The target is a DUF3168 domain-containing protein from Comamonas.

Target sequence: MNPNLIDAALESHLLTLPGAPSIAWEDVAFTPTVGQAYLQVNQLRNTPIDHAESLDVREDRGILQVTVVHPAGSGKVAALDLAHKVAQHFALGTRLEFAGGAVTVYHSPDIGTAYPDEGWLRIPVSIRWTTA

Starting binder: LKKRKKEEEDELKQFLRQLRIAALYLLAISEEQMEKLADKYMKNFKFYDKYYEMFKKVVEEVKRERKEKKA

Here is the predicted structure of the unmutated complex.
Amino acid sequence: MNPNLIDAALESHLLTLPGAPSIAWEDVAFTPTVGQAYLQVNQLRNTPIDHAESLDVREDRGILQVTVVHPAGSGKVAALDLAHKVAQHFALGTRLEFAGGAVTVYHSPDIGTAYPDEGWLRIPVSIRWTTA
Amino acid sequence: LKKRKKEEEDELKQFLRQLRIAALYLLAISEEQMEKLADKYMKNFKFYDKYYEMFKKVVEEVKRERKEKKA
């Protein structure tokens, strides 16, 4: 399946998140606004799962990683709230259809451990998707 | 001032990237989904007042391209 369509489906869905902060897309220059949270997006592709021995079915899998980047210094409640909203937006069973296929979120998004980074607090949200 | 100019330049780059992805997906989905998603983008778009007309033009171009492919 065309990786650009998979990426486009997932990223277009992120664009519909109500009240979303600024998004820093992968490999695009981004200057954070002081004091404002943003989302950093990365596309992580796994080795395809080949069910082929009995059915000859191929399944692509990967992770849309949406990292909440929030100003540090006030604890993590606001950052976790934003991470929760992202996770809810990609809830288990979310299906994004397009010509020739679909992308499905097959696992509840994983909200990772918050970690500090140079005046920012980062919380990764890992969204596991498949093309089956 | 210089920092603000850099911030605005990067903001535009991010917006254009968003437009490219949105257009790619809108061209690849059903007509019904395209109409609904485009409307949702226009209503829920973060840069509503600043980049609204540019995004609207892209949506109109997508609709025109889809018509040409059907003709």
């Amino acid at each position: 399946m065309n990786p650009n369509l998979i990426d486009a489906a997932l990223e277009s869905h992120l664009l519909t998140l109500p009240g979303a902060p600024s998004i820093a897309w992968e490999d695009v220059a981004f200057t954070p606004t002081v004091g404002q949270a943003y989302l950093q997006v990365n596309q992580l592709r796994n080795t395809p799962i080949d069910h082929a021995e009995s059915l000859d079915v191929r399944e692509d899998r990967g992770i849309l990683q949406v990292t909440v980047v929030h100003p540090a210094g006030s604890g993590k409640v606001a950052a976790l709230d934003l991470a929760h909203k992202v996770a809810q937006h990609f809830a288990l069973g979310t299906r994004l259809e397009f010509a020739g296929g679909a992308v499905t979120v097959y696992h509840s998004p994983d909200i990772g451990t918050a970690y500090p980074d140079e005046g920012w607090l980062r919380i990764p949200v890992s969204i596991r998707w498949t093309t089956a | 001032l210089k920092k603000r100019k850099k911030e605005e330049e990067d903001e535009l780059k991010q917006f254009l990237r968003q437009l490219r992805i949105a257009a790619l997906y809108l061209l690849a989905i059903s007509e019904e989904q395209m109409e609904k998603l485009a409307d949702k983008y226009m209503k829920n778009f973060k840069f509503y007042d600043k980049y609204y007309e540019m995004f609207k033009k892209v949506v109109e171009e997508v609709k025109r391209e889809r018509k040409e492919k059907k003709a």

All structures and binding effects here are predicted by computation, not measured.

## Round 1: Q14K

Binder Gln14, in helix 1, packs against target Ala24, Val28 and Phe30 and hydrogen-bonds to the backbone of Trp25, Val28 and Ala29 in the same loop. The Q14K variant is predicted to be a much weaker binder than the starting design, our first reference. It has no reliable pose. Glutamine's amide both donates and accepts hydrogen bonds, while lysine only donates, which probably suits this backbone poorly.

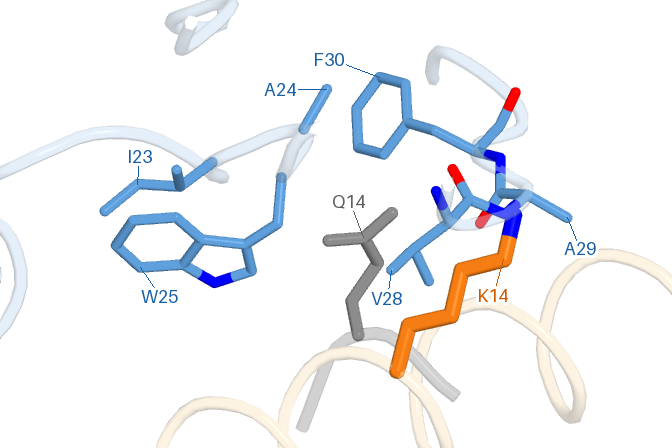
Q14K laid onto the earlier pose by target Trp25, Val28 and Ala29, with the old side chain gray, the new one orange and target residues blue. Only one of the repeated predictions is pictured each time, with dashes for its possible hydrogen bonds; only those that persist from model to model count as bonds in the text.

## Round 2: Q14N

This swap shortens binder Gln14 by one carbon, keeping the amide that bonds to the target loop. The predicted effect is strongly affinity-reducing, and the complex is poorly defined. Reach apparently matters as well as chemistry.

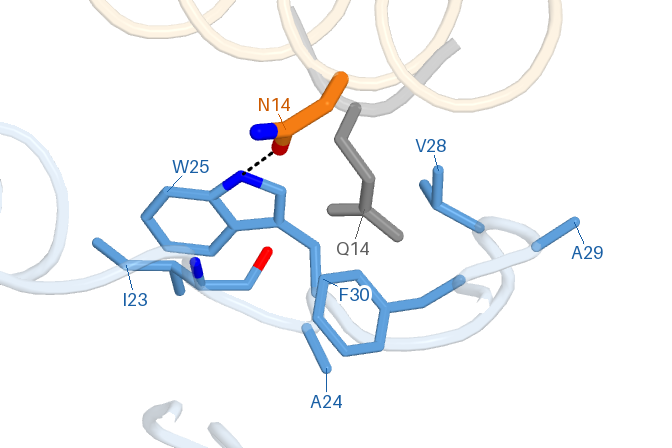
Q14N beside target Ala24, Trp25, Val28 and Phe30.

## Round 3: Q14I and K40H

Binder Gln14 is swapped along with Lys40, which rests on target Thr16 from helix 2. It seems from the modelling that this variant binds far less strongly than the reference. No dependable pose emerges. Isoleucine's side chain cannot hydrogen-bond to the loop, a likely cause, though K40H may contribute.

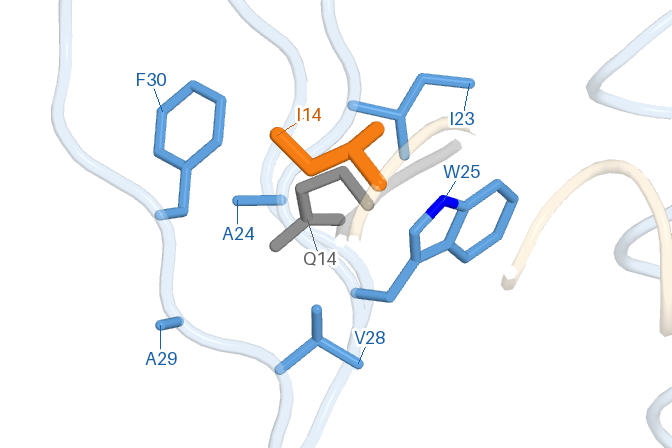
Q14I with target Trp25, Val28, Ala29 and Phe30.

## Round 4: Q18L and I21T

In binder helix 1, Gln18 packs against target Leu15 and Trp25 and hydrogen-bonds to the latter, while Ile21 touches target Ala8. Predicted affinity after these swaps is sharply reduced, with no trustworthy pose. Leucine gives up the hydrogen bond and threonine offers less nonpolar surface, so either could be responsible.

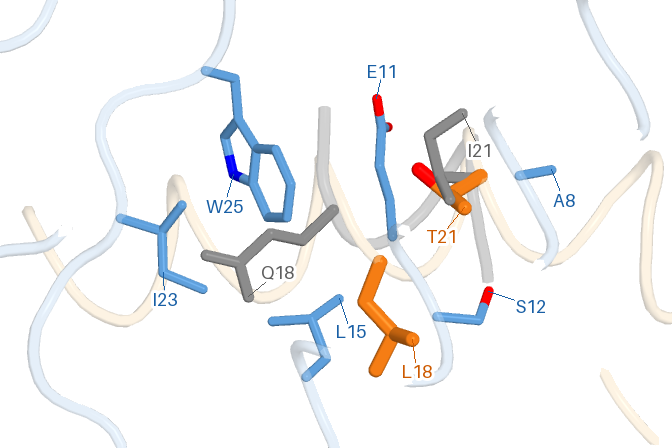
Q18L and I21T near target Ala8, Leu15 and Trp25.

## Round 5: I29M and K46A

The binder is altered at Ile29, a loop residue against target Phe98, and at Lys46 in helix 2, which has no steady target contact. Its modelled grip loosens greatly, and its placement becomes uncertain. Flexible methionine may fit Phe98 less well than branched isoleucine, but an indirect effect of K46A cannot be excluded.

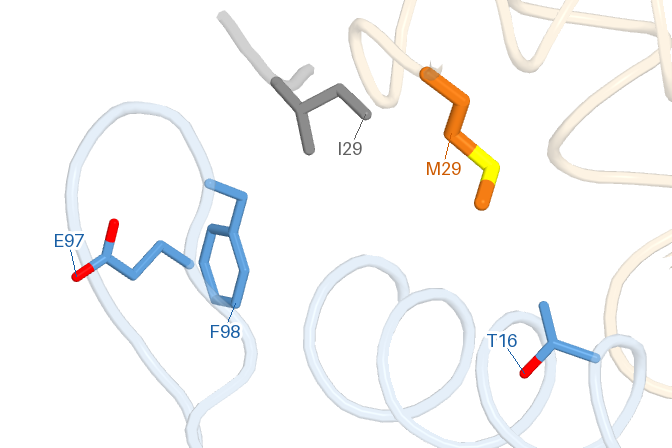
I29M laid onto the earlier pose, with target Thr16, Glu97 and Phe98.

## Round 6: Q14M and Q18L

Binder Gln14 bonds to the target loop's backbone, and Gln18 to target Trp25. The double variant is predicted to be a far weaker binder than the reference, and it finds no convincing pose. Both replacements are roughly glutamine-sized but nonpolar, which suggests that bulk cannot stand in for hydrogen bonds in at least one of these spots.

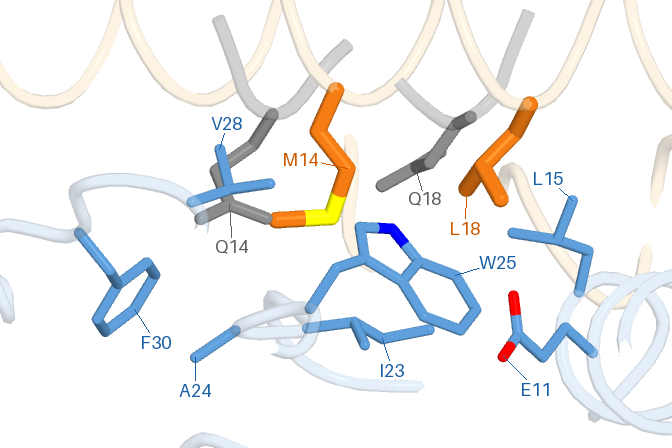
Q14M and Q18L laid onto the earlier pose near target Leu15, Trp25, Val28 and Phe30.

## Round 7: E7K and Y41I

Binder Glu7, in helix 1, touches target Thr31. Binder Tyr41, in helix 2, packs against target Ser12, Leu15 and Thr16 and hydrogen-bonds to Ser12. The pair is predicted to be affinity-enhancing, and this variant becomes the reference.

Lys7 keeps the Thr31 contact and also reaches target Thr33, hydrogen-bonding to it. Ile41 packs only against Leu15, and binder Gln14 picks up packing with target Trp25. Lysine's longer reach or a compact hydrophobe beside Leu15 could explain the gain. Either way, the tyrosine's bond to Ser12 appears dispensable.

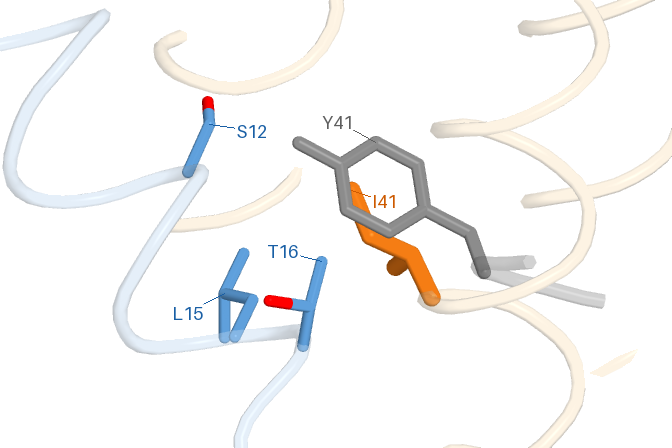
Y41I beside target Ser12, Leu15 and Thr16.

## Round 8: K13A and Q14E

Binder Lys13 only grazes target Val28, while Gln14 now packs against target Ala24, Trp25, Val28 and Phe30 and bonds to the loop backbone. In the model, this variant seems to bind much less strongly than the reference. Its pose is unresolved. Glutamate has glutamine's shape, but its charged side chain cannot donate to backbone carbonyls. That makes it the likelier cause, although K13A is not tested separately.

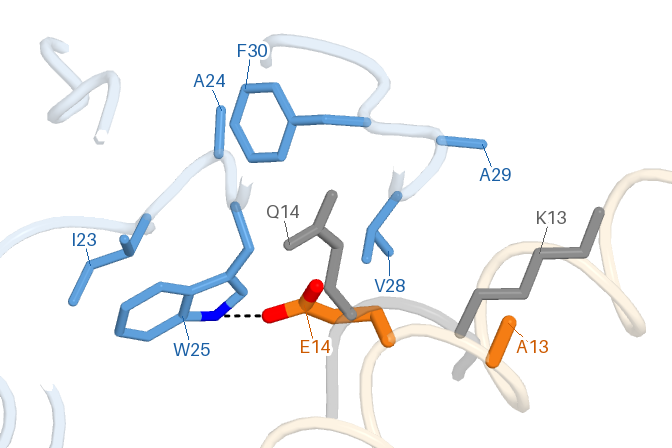
K13A and Q14E by target Trp25, Val28, Ala29 and Phe30.

## Round 9: K2P and Q18S

Binder Lys2 sits in the N-terminal loop without a steady target contact. Gln18 packs against target Leu15 and Trp25 and hydrogen-bonds to Trp25. Computed affinity after these swaps is improved, so both join the reference.

Pro2 makes no lasting contact either. Ser18 keeps the Leu15 contact and the Trp25 hydrogen bond, while packing against Trp25 passes from binder residues 14 and 18 to Ile21. A small polar residue may let the helix settle differently while retaining a bond that leucine could not make. K2P may share the credit.

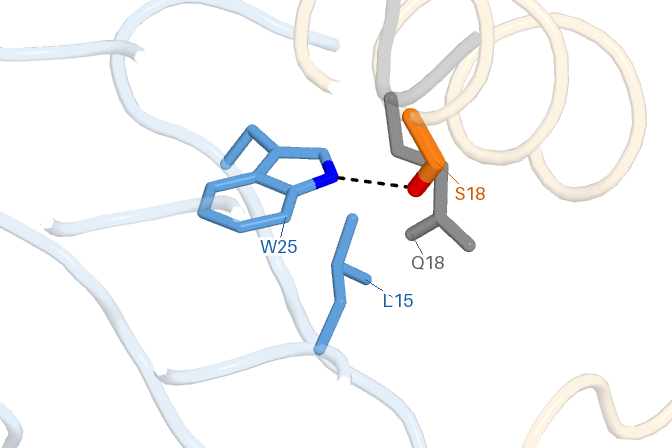
Q18S with target Leu15 and Trp25.

## Round 10: Q14E and K40I

The binder is changed at Gln14, its link to the target loop's backbone, and at Lys40, which leans on target Thr16. Its predicted grip is greatly loosened, leaving no well-defined complex. Glutamate again accompanies a large loss, so little can be concluded about K40I.

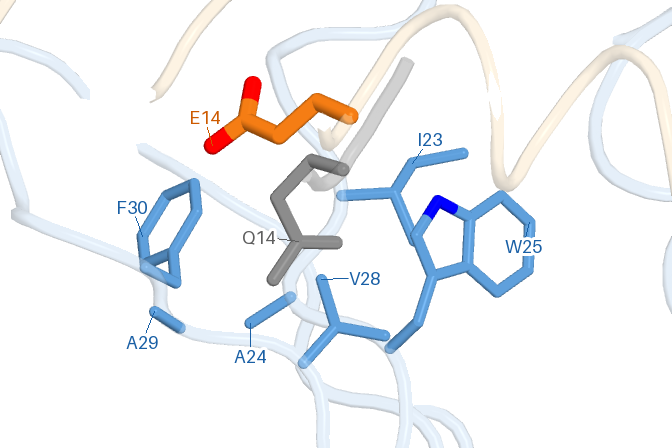
Q14E near target Ala24, Trp25, Val28 and Ala29.

## Round 11: A22L

Binder Ala22, in helix 1, just brushes target Ser12 and Leu15. The A22L variant is predicted to bind about the same as the reference, and is not kept. Leu22 does pack against both residues. There seems to be room here, but filling it brings no evident benefit.

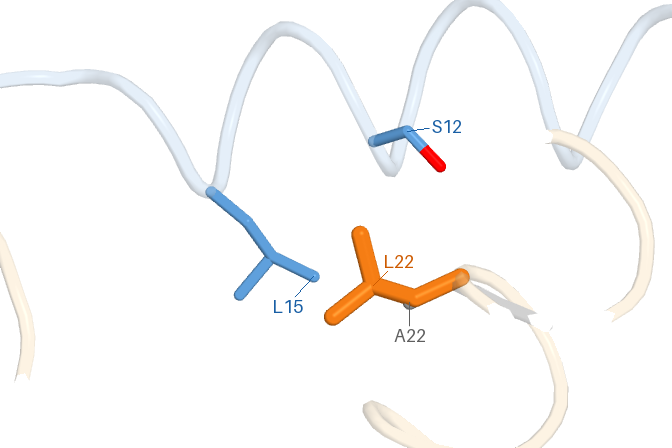
A22L beside target Ser12 and Leu15.

## Round 12: Q14W

This swap puts a large aromatic in place of binder Gln14, which lies against target Ala24, Val28 and Phe30 and bonds to the loop backbone. The computed effect is strongly affinity-reducing.

Trp14 packs against target Ile23 and Trp25 and hydrogen-bonds to the Ile23 backbone. The original bonds disappear, and binder Lys7 loses its packing against target Thr31 and Thr33. The ring probably cannot fit where the amide sat, and so disturbs this end of the helix.

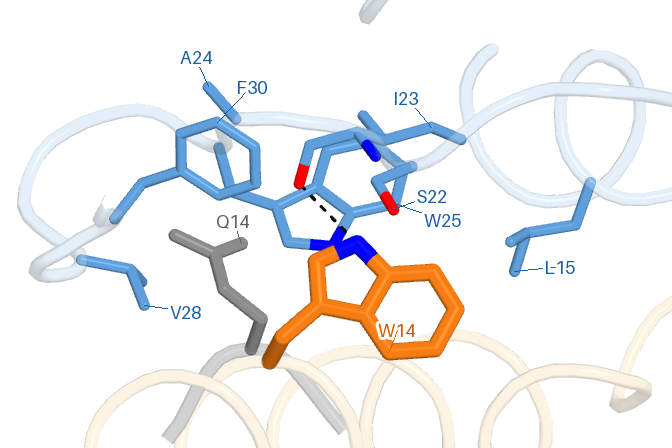
Q14W among target Ile23, Ala24, Trp25, Val28 and Phe30.

## Round 13: D49P

Binder Asp49 lies in helix 3 and has no steady contact with the target. It seems that the D49P variant binds more strongly than the reference in the prediction, and it takes over as the reference. Pro49 makes no steady contact either, so the contacts do not explain the gain. Proline's rigidity might help set the binder's own fold.

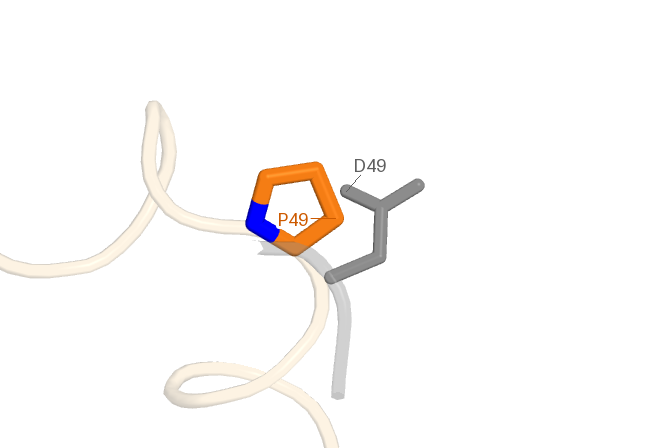
D49P, with no target residue close enough to be drawn.

## Round 14: Q14E and Y25F

Binder Gln14, at the target loop, is swapped together with Tyr25 in helix 1, which packs against target Ala8, Ala9, Ser12 and Phe98 and hydrogen-bonds to the Glu97 backbone. Predicted affinity is heavily reduced, and no credible pose results. Phenylalanine lacks the hydroxyl for that bond, but with Q14E present its own cost is unknown.

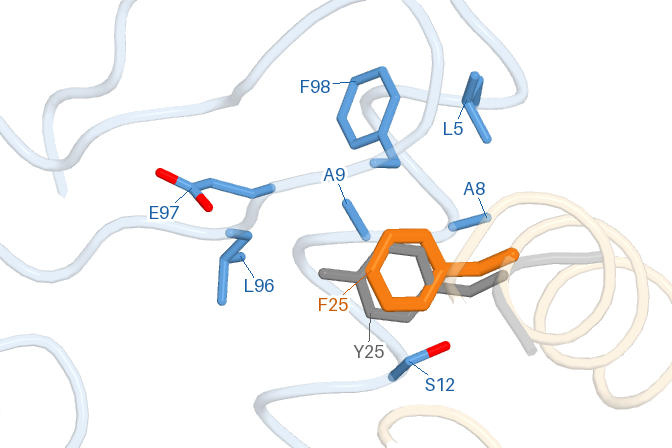
Y25F with target Ala8, Ala9, Ser12, Glu97 and Phe98.

## Round 15: Q14E and A22L

The binder is altered at Gln14, still bonded to the backbone of target Trp25, Val28 and Ala29, and at Ala22, which lightly touches target Ser12. Its modelled grip becomes much looser.

Glu14 now packs against target Ser22, Ile23 and Phe30 and hydrogen-bonds to the Ile23 backbone, while its own backbone bonds to Trp25. Leu22 packs against target Ser12 and Leu15, and binder Ile21 loses its backbone bond to Ser12. Since A22L alone was neutral on the previous reference, glutamate's failure to reproduce the amide's bonds is the probable cause.

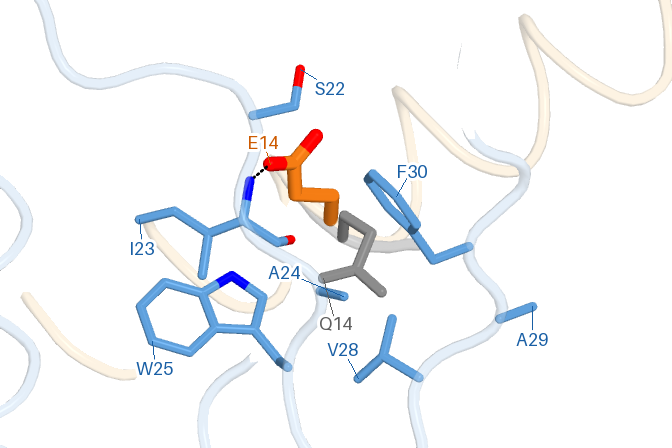
Q14E by target Ser22, Ile23, Trp25 and Phe30.

## Round 16: D10E

Binder Asp10, in helix 1, packs against target Ala29, Phe30 and Thr31 and hydrogen-bonds to both the backbone and side chain of Thr31. The D10E variant is predicted to be a much weaker binder than the reference.

Glu10 keeps the hydrogen bonds but loses the Thr31 packing, and binder Ile21 no longer packs against target Ser12 or Trp25. The extra carbon may nudge the helix out of position, with effects several turns away.

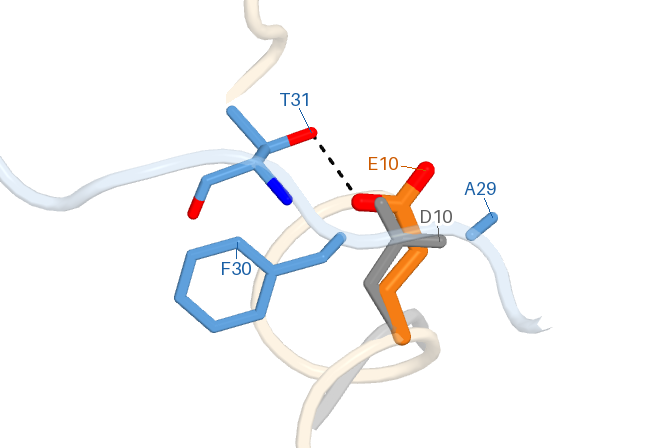
D10E beside target Ala29, Phe30 and Thr31.

## What the predictions favor

The best design is the round 13 variant, carrying K2P, E7K, Q18S, Y41I and D49P. It is predicted to bind far better than the start, with a confidently modelled interface.

Final binder: LPKRKKKEEDELKQFLRSLRIAALYLLAISEEQMEKLADKIMKNFKFYPKYYEMFKKVVEEVKRERKEKKA

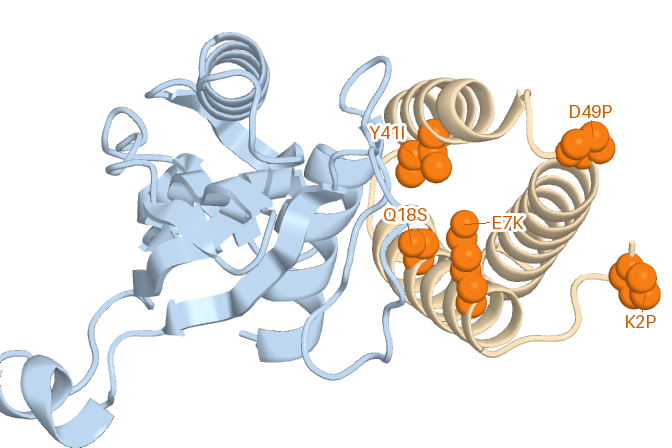
The whole final complex, with the target pale blue, the binder pale orange and the side chains that differ from the start as orange spheres.

Above all, the predictions favor precisely sized polar side chains along the target loop from Ala24 to Thr33. That means glutamine at binder position 14 and aspartate at 10. Lysine at 7 and serine at 18 extend this bonding, and isoleucine at 41 suits target Leu15, though each arrived alongside another swap. Proline is favored at 49, away from the interface.

The rest of the modelled interface is largely nonpolar. Binder Ile21, Leu24, Tyr25, Ala28 and Ile29 cover the target helix around Leu5 and Ala8 and the strand at Phe98, while binder Arg17 forms a salt bridge with target Glu11. None of these was changed alone, so their exact requirements remain open.

The predictions argue against replacing binder Gln14 with anything shorter, charged, nonpolar or bulky, and against lengthening Asp10. Leucine at 18 appears only in much poorer variants, and extra bulk at 22 offers no predicted gain.